# Substitutions in a nanobody against an archaeal SH3 domain-containing protein

The target, an SH3 domain-containing protein from unclassified Candidatus Bathyarchaeota: MKRQRYRVVKEHRASFPYAMLASEGDEVTVGREDPEMPGWYWCKDGRGIEMWVPSTHLAIDGKKGKFTQDYNSTELDAAVGETVQRLGESLGWIECLNGQWRYGWIPLPKLEHLD

The starting nanobody: QVQLVETGGGLVQAGGSLRLSCAASGNIDSIDIMGWFRQAPGKQRELVAAIFPNRFPIYADSVKGRFTISRDNTKGSVYLQMNSLKPEDTAVYYCAALVIDDDDDTYEYWGRGTQVTVSS

Co-folded model of the target and the binder:
Amino acid sequence: MKRQRYRVVKEHRASFPYAMLASEGDEVTVGREDPEMPGWYWCKDGRGIEMWVPSTHLAIDGKKGKFTQDYNSTELDAAVGETVQRLGESLGWIECLNGQWRYGWIPLPKLEHLD
Amino acid sequence: QVQLVETGGGLVQAGGSLRLSCAASGNIDSIDIMGWFRQAPGKQRELVAAIFPNRFPIYADSVKGRFTISRDNTKGSVYLQMNSLKPEDTAVYYCAALVIDDDDDTYEYWGRGTQVTVSS
Repeated sequence: MKRQRYRVVKEHRASFPYAMLASEGDEVTVGREDPEMPGWYWCKDGRGIEMWVPSTHLAIDGKKGKFTQDYNSTELDAAVGETVQRLGESLGWIECLNGQWRYGWIPLPKLEHLD
Repeated sequence: QVQLVETGGGLVQAGGSLRLSCAASGNIDSIDIMGWFRQAPGKQRELVAAIFPNRFPIYADSVKGRFTISRDNTKGSVYLQMNSLKPEDTAVYYCAALVIDDDDDTYEYWGRGTQVTVSS
């Protein structure tokens, strides 16, 4: 049975006031890996936007990366007690949609599975 | 006001395909987001797929790789191509639209739904 719904058990606030938006096939320069979150790389896109990107979304060849799927780095601000629908998971983060049609990532430790 | 009418539901064997269509009428130029939701018996309504203006589609995890949403902005239509159907996909499928006005108030519009039944 796939997990489809979560309750927020710890508040989440987005870590960045901006987002990287990428389409499958877009290229980035791949920089350092996050020492605390393995598989997350600090990347720079063709517009100069710098952001963490999960390796689940990249084909990496040295310092070059190519998106293997669309990526939106937006994090979802969430209060304790909110319910969200799971859209996917990458390396300890959940893609979510809330009841106001807002999209964003929330760290899995801040969520409790409802189903 | 926006009105939404779904077509294309029906009975199909597991592994089969269906294509759902949603025709929008009324003030269709005001629609910001369109998508598909579904509700199976005894379950809450859930997102299946949505498409945002100037954004790529989003999908529920359970349908990624099997379903494709598309939108014809000229006609205000949205489509859902459903491949590799499973019995778990059995539900009423609803077309939905969100309008966000100049004051950031939101208005949701929903179709009546179309039944999709996937048999073993």

The site lay mostly on the target's strands. Target Trp101 was surrounded by binder Ile33, Phe37, Ala96, Leu98, Glu108 and Trp110. Nearby, binder Leu47 and Ile58 rested against target Leu97 and Tyr103, respectively, while binder Asp61 and Lys64 formed salt bridges with target Arg86 and Glu95.

All structures and binding effects described here were computed, not measured. Residues are numbered sequentially along each chain, without an antibody numbering scheme. Each round altered the binder's parent sequence, the best design up to that point.

## Round 1: Phe56Tyr/Leu98Phe

The Phe56Tyr/Leu98Phe variant was predicted to bind far worse and was discarded. In the parent, CDR2's Phe56 grazed target Ala22 and Asp70, and CDR3's Leu98 lay against target Trp101. The variant could not be placed reliably, so neither substitution could be singled out.

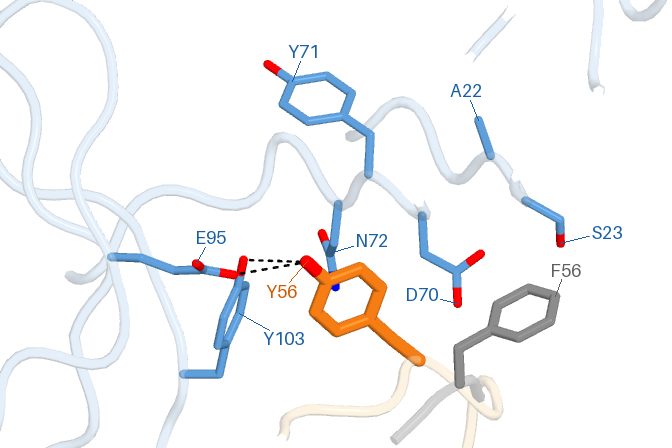
Phe56Tyr near target Ala22, Asp70 and Tyr103, with the old side chain gray, the new one orange and target residues blue. Throughout, dashed lines are the polar contacts of just the one model drawn; the text goes by what most predictions agree on, which may be fewer bonds.

## Round 2: Phe56Arg

The modelled Phe56Arg complex was much weaker than the parent's. The binder adopted a different pose, with arginine only brushing target Asp70. A potential charge partner apparently could not compensate for losing the ring, and the parent stood.

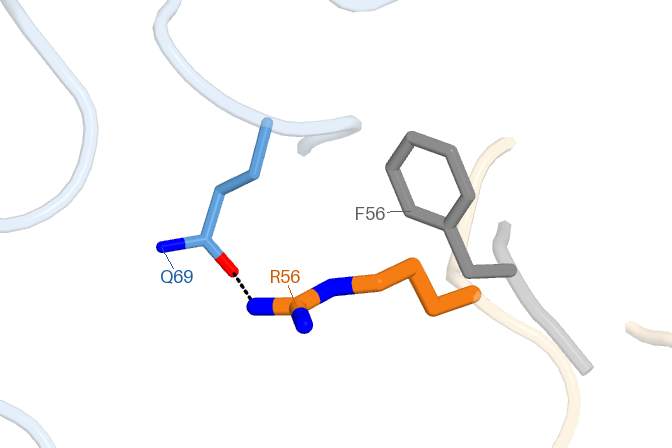
Phe56Arg beside target Gln69, with the old binder superimposed on the new pose.

## Round 3: Ile33Tyr

Our model estimated that Ile33Tyr sharply diminished binding, so isoleucine stayed. Both side chains at this CDR1 position packed against target Trp101. The contacts did not explain the loss, though tyrosine may be too bulky here.

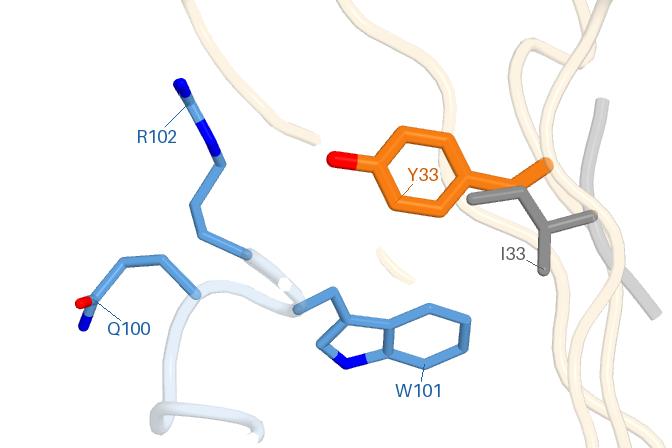
Ile33Tyr with target Gln100, Trp101 and Arg102.

## Round 4: Phe52Asn/Tyr59Phe

With Phe52Asn/Tyr59Phe present, the predicted hold loosened greatly, and the pair was dropped. In CDR2, Asn52 lost phenylalanine's light contact with target Trp101, while either ring at 59 skimmed target Leu87. Binder Leu47 gained packing on that leucine, evidently too little to compensate.

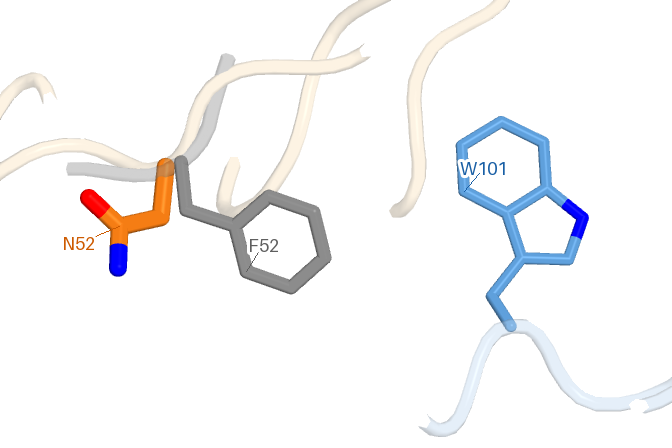
Phe52Asn beside target Trp101.

## Round 5: Pro57Lys

The Pro57Lys variant was predicted to bind better and became the parent sequence. Neither residue made steady target contact. However, neighboring binder Ile58 gained packing on target Leu97, while binder Asp61 lost its backbone hydrogen bond to target Leu87 and its contact with Gly88. Removing proline's backbone constraint may have let CDR2 settle differently.

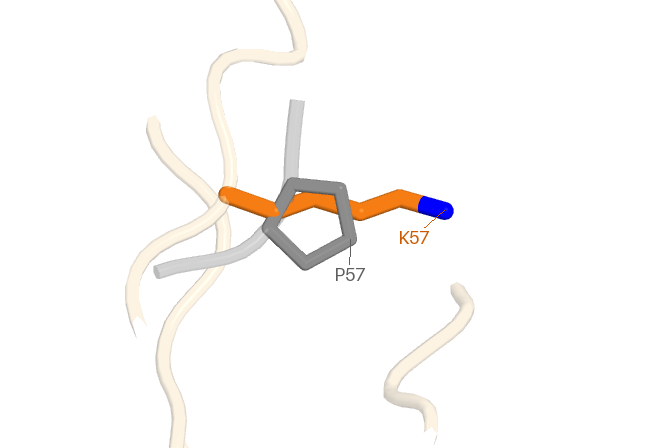
Pro57Lys, with no target residue close enough to draw.

## Round 6: Pro53Ser/Ile58Ala/Thr106Arg

The Pro53Ser/Ile58Ala/Thr106Arg complex was computed to be tighter than its parent's, and all three were carried forward. Position 53 remained out of contact, and Ala58 gave up most of isoleucine's packing on target Leu87, Leu97 and Tyr103. In CDR3, where threonine had no steady partner, Arg106 hydrogen-bonded to the backbone of target Gln100, despite the like charge of target Arg102 nearby.

Binder Leu47 and Asn54 also gained packing on target Leu87 and Leu21, respectively. The individual contributions could not be separated.

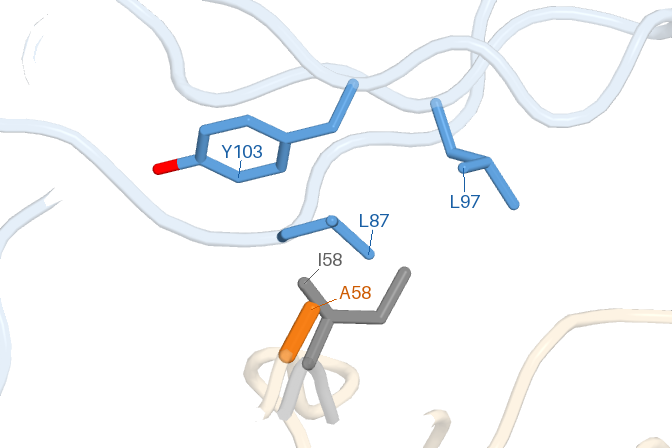
Ile58Ala facing target Leu87, Leu97 and Tyr103.

## Round 7: Arg55Gly/Ala58Ile

Our model estimated that Arg55Gly/Ala58Ile boosted binding, making this the new parent. Restored Ile58 again covered target Leu87, Leu97 and Tyr103, a hydrophobic patch suited to its branched side chain. Position 55 had no steady contact either way, although glycine may have eased the loop's turn, so the credit could not be assigned. Binder Gln44 and Leu47 lost packing on target Arg5 and Leu87, respectively.

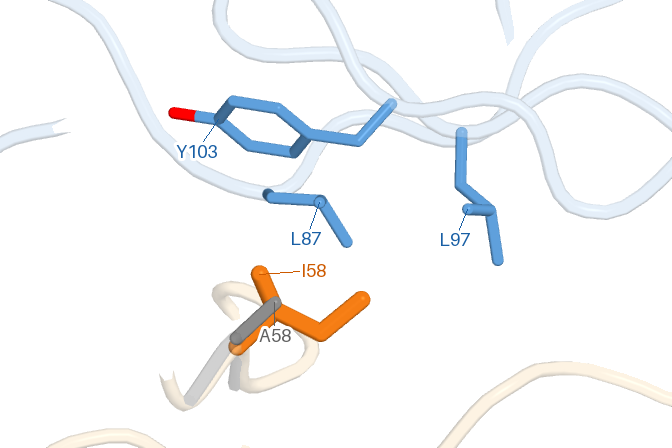
Ala58Ile against target Leu87, Leu97 and Tyr103.

## Round 8: Phe56Lys

With Phe56Lys in place, the expected grip slackened drastically, and phenylalanine was retained. In this parent, Phe56 nestled against target Leu21, Asp70, Asn72 and Tyr103, whereas lysine only grazed Asn72. A flexible, charged chain seemed a poor replacement for the broad ring.

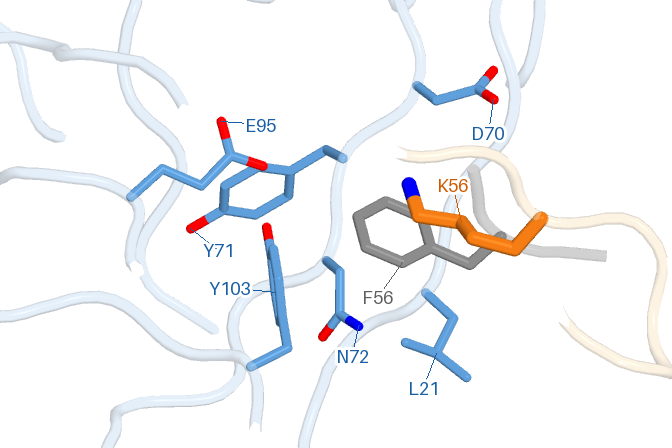
Phe56Lys among target Leu21, Asp70, Asn72 and Tyr103.

## Round 9: Phe56Leu/Ile58Pro

The Phe56Leu/Ile58Pro variant was predicted to bind much more weakly and was set aside. Leu56 kept only target Tyr103 among the ring's partners. Pro58 lost target Leu97 and scarcely reached Leu87 and Tyr103. Both substitutions preserved hydrophobic character but reduced packing, suggesting that shape mattered too.

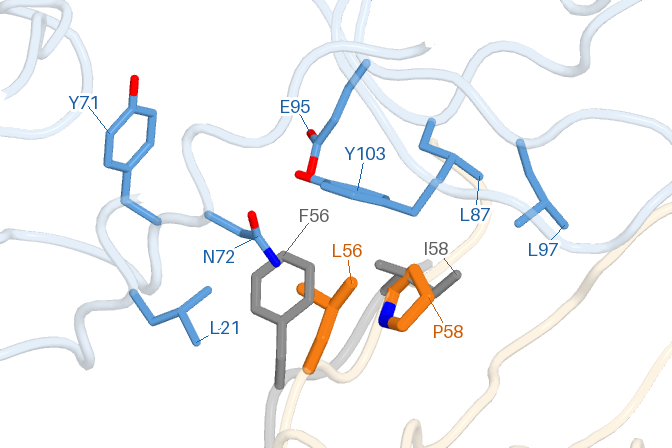
Phe56Leu/Ile58Pro near target Leu21, Leu87, Leu97 and Tyr103.

## Round 10: Asn54Ser/Phe56Met/Ala96Gln

The modelled Asn54Ser/Phe56Met/Ala96Gln complex was far looser, leaving the parent unchanged. Ser54 lost target Leu21, and Met56 kept just a glancing contact with target Asn72. Gln96, in CDR3, still met target Trp101, but that ring exchanged binder Glu108 and Trp110 for Leu47 and Ala50. The longer glutamine may have displaced it, though any of the three could have contributed.

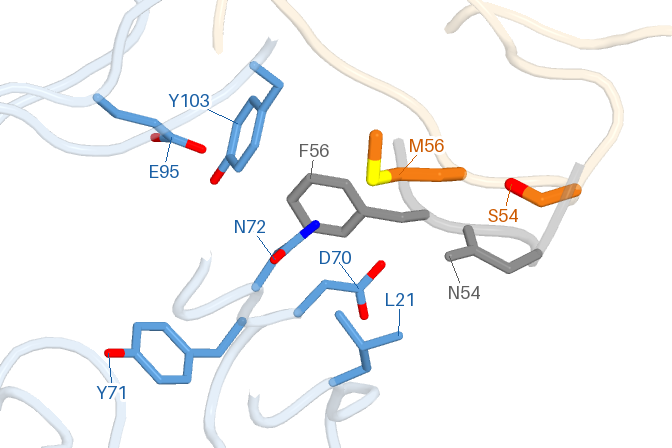
Asn54Ser/Phe56Met near target Leu21, Asp70, Asn72 and Tyr103.

## Round 11: Asn54Phe

Our model estimated that Asn54Phe left binding about the same, and it was not adopted. Both residues packed on target Leu21, so extra hydrophobic surface apparently added little there.

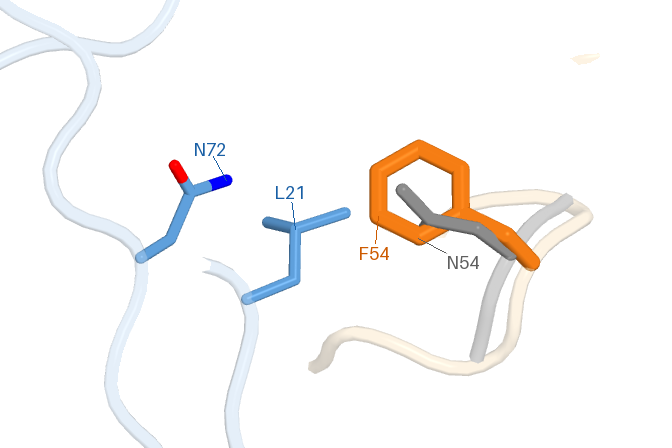
Asn54Phe beside target Leu21 and Asn72.

## Round 12: Phe56Arg/Lys57Arg/Tyr59Arg

Once Phe56Arg/Lys57Arg/Tyr59Arg was introduced, the predicted hold weakened greatly, and the parent was kept. Arg56 lost all of the ring's packing, position 57 stayed out of contact, and Arg59 still just brushed target Leu87. Binder Lys64 also lost its salt bridge to target Glu95 and its hydrogen bond to the Leu87 backbone. The missing ring was a plausible cause, perhaps compounded by clustered positive charge.

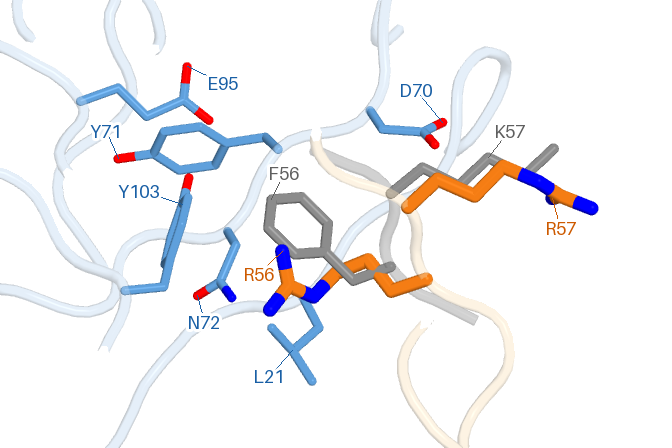
Phe56Arg/Lys57Arg near target Leu21, Asp70, Glu95 and Tyr103.

## Round 13: Phe52Asp/Lys57Asn/Tyr59Trp

The Phe52Asp/Lys57Asn/Tyr59Trp variant was expected to bind far worse and went no further. Phe52 had packed on target Tyr103 in this parent, but aspartate made no steady contact. Asn57 and Trp59 added no interactions, and binder Asp61 lost packing on target Leu87. As in round 4, a small polar residue at 52 accompanied a large loss, though never in isolation.

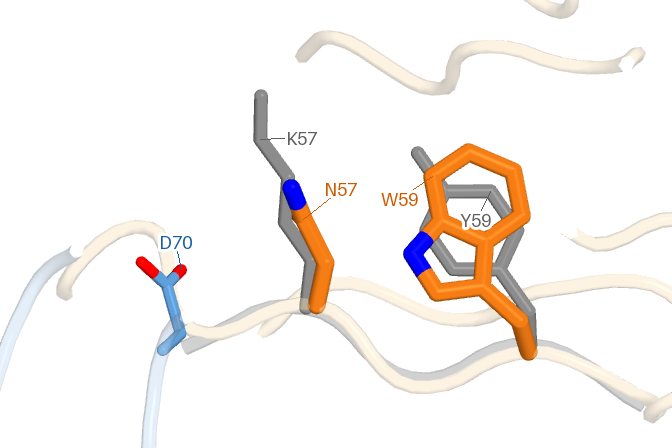
Lys57Asn/Tyr59Trp with target Asp70.

## Round 14: Ile33Arg/Lys57Ser/Arg106Glu

The Ile33Arg/Lys57Ser/Arg106Glu complex was computed to be much less tight and was not pursued. Glu106 formed a salt bridge with target Arg102 but gave up the hydrogen bond to the target's Gln100 backbone. Arg33 kept packing on target Trp101 and bonded to its backbone, while Ser57 remained out of contact.

Meanwhile, binder Glu108 and Trp110 stopped packing on that tryptophan. The new polar interactions may not have repaid the disturbance around it.

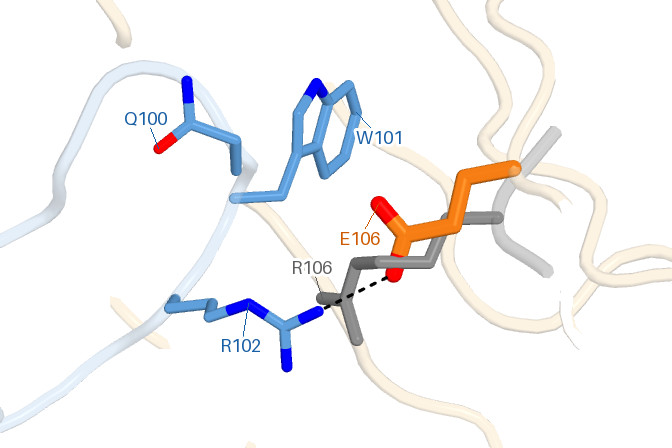
Arg106Glu with target Gln100, Trp101 and Arg102.

## Round 15: Tyr59Phe

Our model estimated that Tyr59Phe made little difference to binding, so tyrosine remained. Either ring only skimmed target Leu87, and the hydroxyl seemed dispensable. This pointed to Phe52Asn as the likelier liability in round 4, albeit in a different parent.

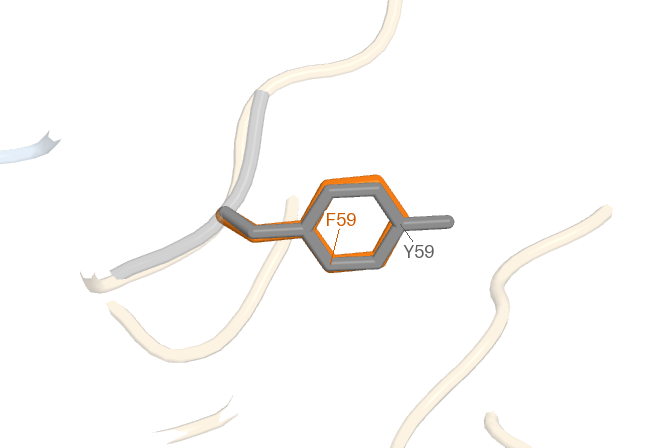
Tyr59Phe, with no target residue near enough to show.

## Round 16: Phe52Tyr/Ala96Phe/Glu108Tyr

With Phe52Tyr/Ala96Phe/Glu108Tyr present, the modelled grip loosened sharply, and the parent stood. Tyr52 traded packing on target Tyr103 for a hydrogen bond to the target's Trp101 backbone. Phe96 still packed on that tryptophan, while Tyr108 kept glutamate's hydrogen bond to it but not the packing.

Binder Leu47, Ala50 and Ile58 now met Trp101. Leu47 lost its hold on target Gln85 and Leu97, and binder Arg106 its packing on target Arg102. The added bulk probably pushed the interface out of register.

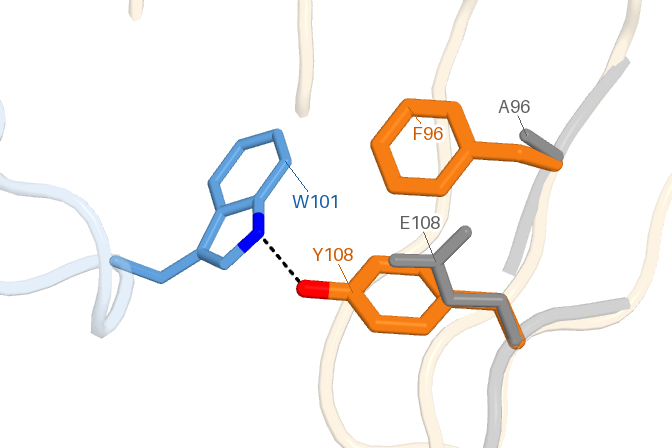
Ala96Phe/Glu108Tyr around target Trp101, with the old binder superimposed on the new pose.

## Round 17: Phe56Asn

The Phe56Asn variant was predicted to bind worse and was not kept. Asparagine replaced the ring's packing with light touches on target Leu21, Ala22, Ser23, Asp70 and Tyr71. New hydrogen bonds, from the binder's Lys57 backbone to target Asp70 and from binder Arg106 to the target's Trp101 backbone, accompanied packing of binder Asp61 on target Gly88. These may explain why the loss was milder than with lysine or arginine.

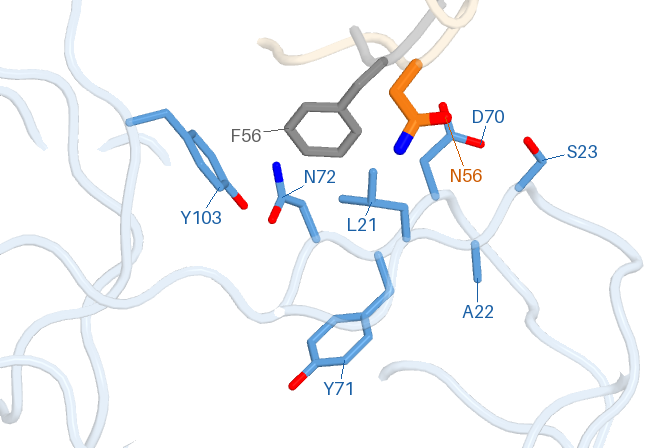
Phe56Asn among target Leu21, Ala22, Asp70, Tyr71 and Tyr103.

## The resulting design

The best design came from round 7 and differed from the start by Pro53Ser/Arg55Gly/Pro57Lys/Thr106Arg. It was predicted to bind far better than the starting nanobody, with a confidently modelled interface.

Its sequence: QVQLVETGGGLVQAGGSLRLSCAASGNIDSIDIMGWFRQAPGKQRELVAAIFSNGFKIYADSVKGRFTISRDNTKGSVYLQMNSLKPEDTAVYYCAALVIDDDDDRYEYWGRGTQVTVSS

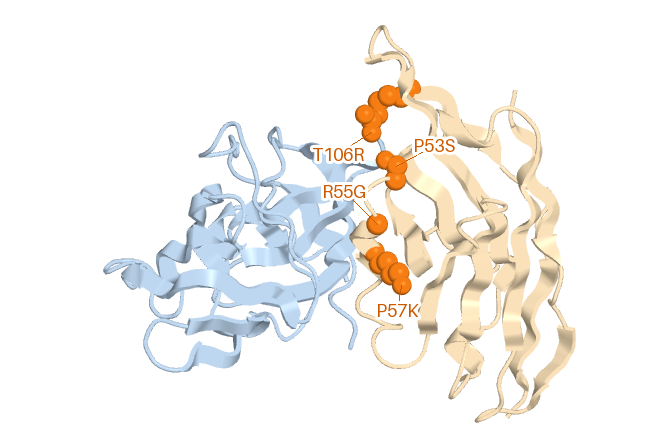
The whole final complex, with the target pale blue, the binder pale orange and side chains differing from the start as orange spheres.

## What this target wants from a binder

The predictions favored a snug enclosure for target Trp101, built from binder Ile33, Phe37, Ala96, Leu98, Glu108 and Trp110. Every variant with a larger residue at 33, 96 or 98 fared poorly, although only Ile33Tyr was tested alone.

In CDR2, they favored phenylalanine at 56 against target Leu21, Asp70, Asn72 and Tyr103, phenylalanine at 52 against Tyr103, and isoleucine at 58 across Leu87, Leu97 and Tyr103. Lysine was preferred to proline at 57, probably through loop shape, while 54 and 59 tolerated phenylalanine without gain.

The favored design also kept binder Leu47 against target Gln85 and Leu97, the salt bridges from binder Asp61 and Lys64 to target Arg86 and Glu95, and the hydrogen bond from binder Arg106 to the target's Gln100 backbone. Above all, the predictions argued against crowding target Trp101 or trading the binder's aromatic packing for polar contacts.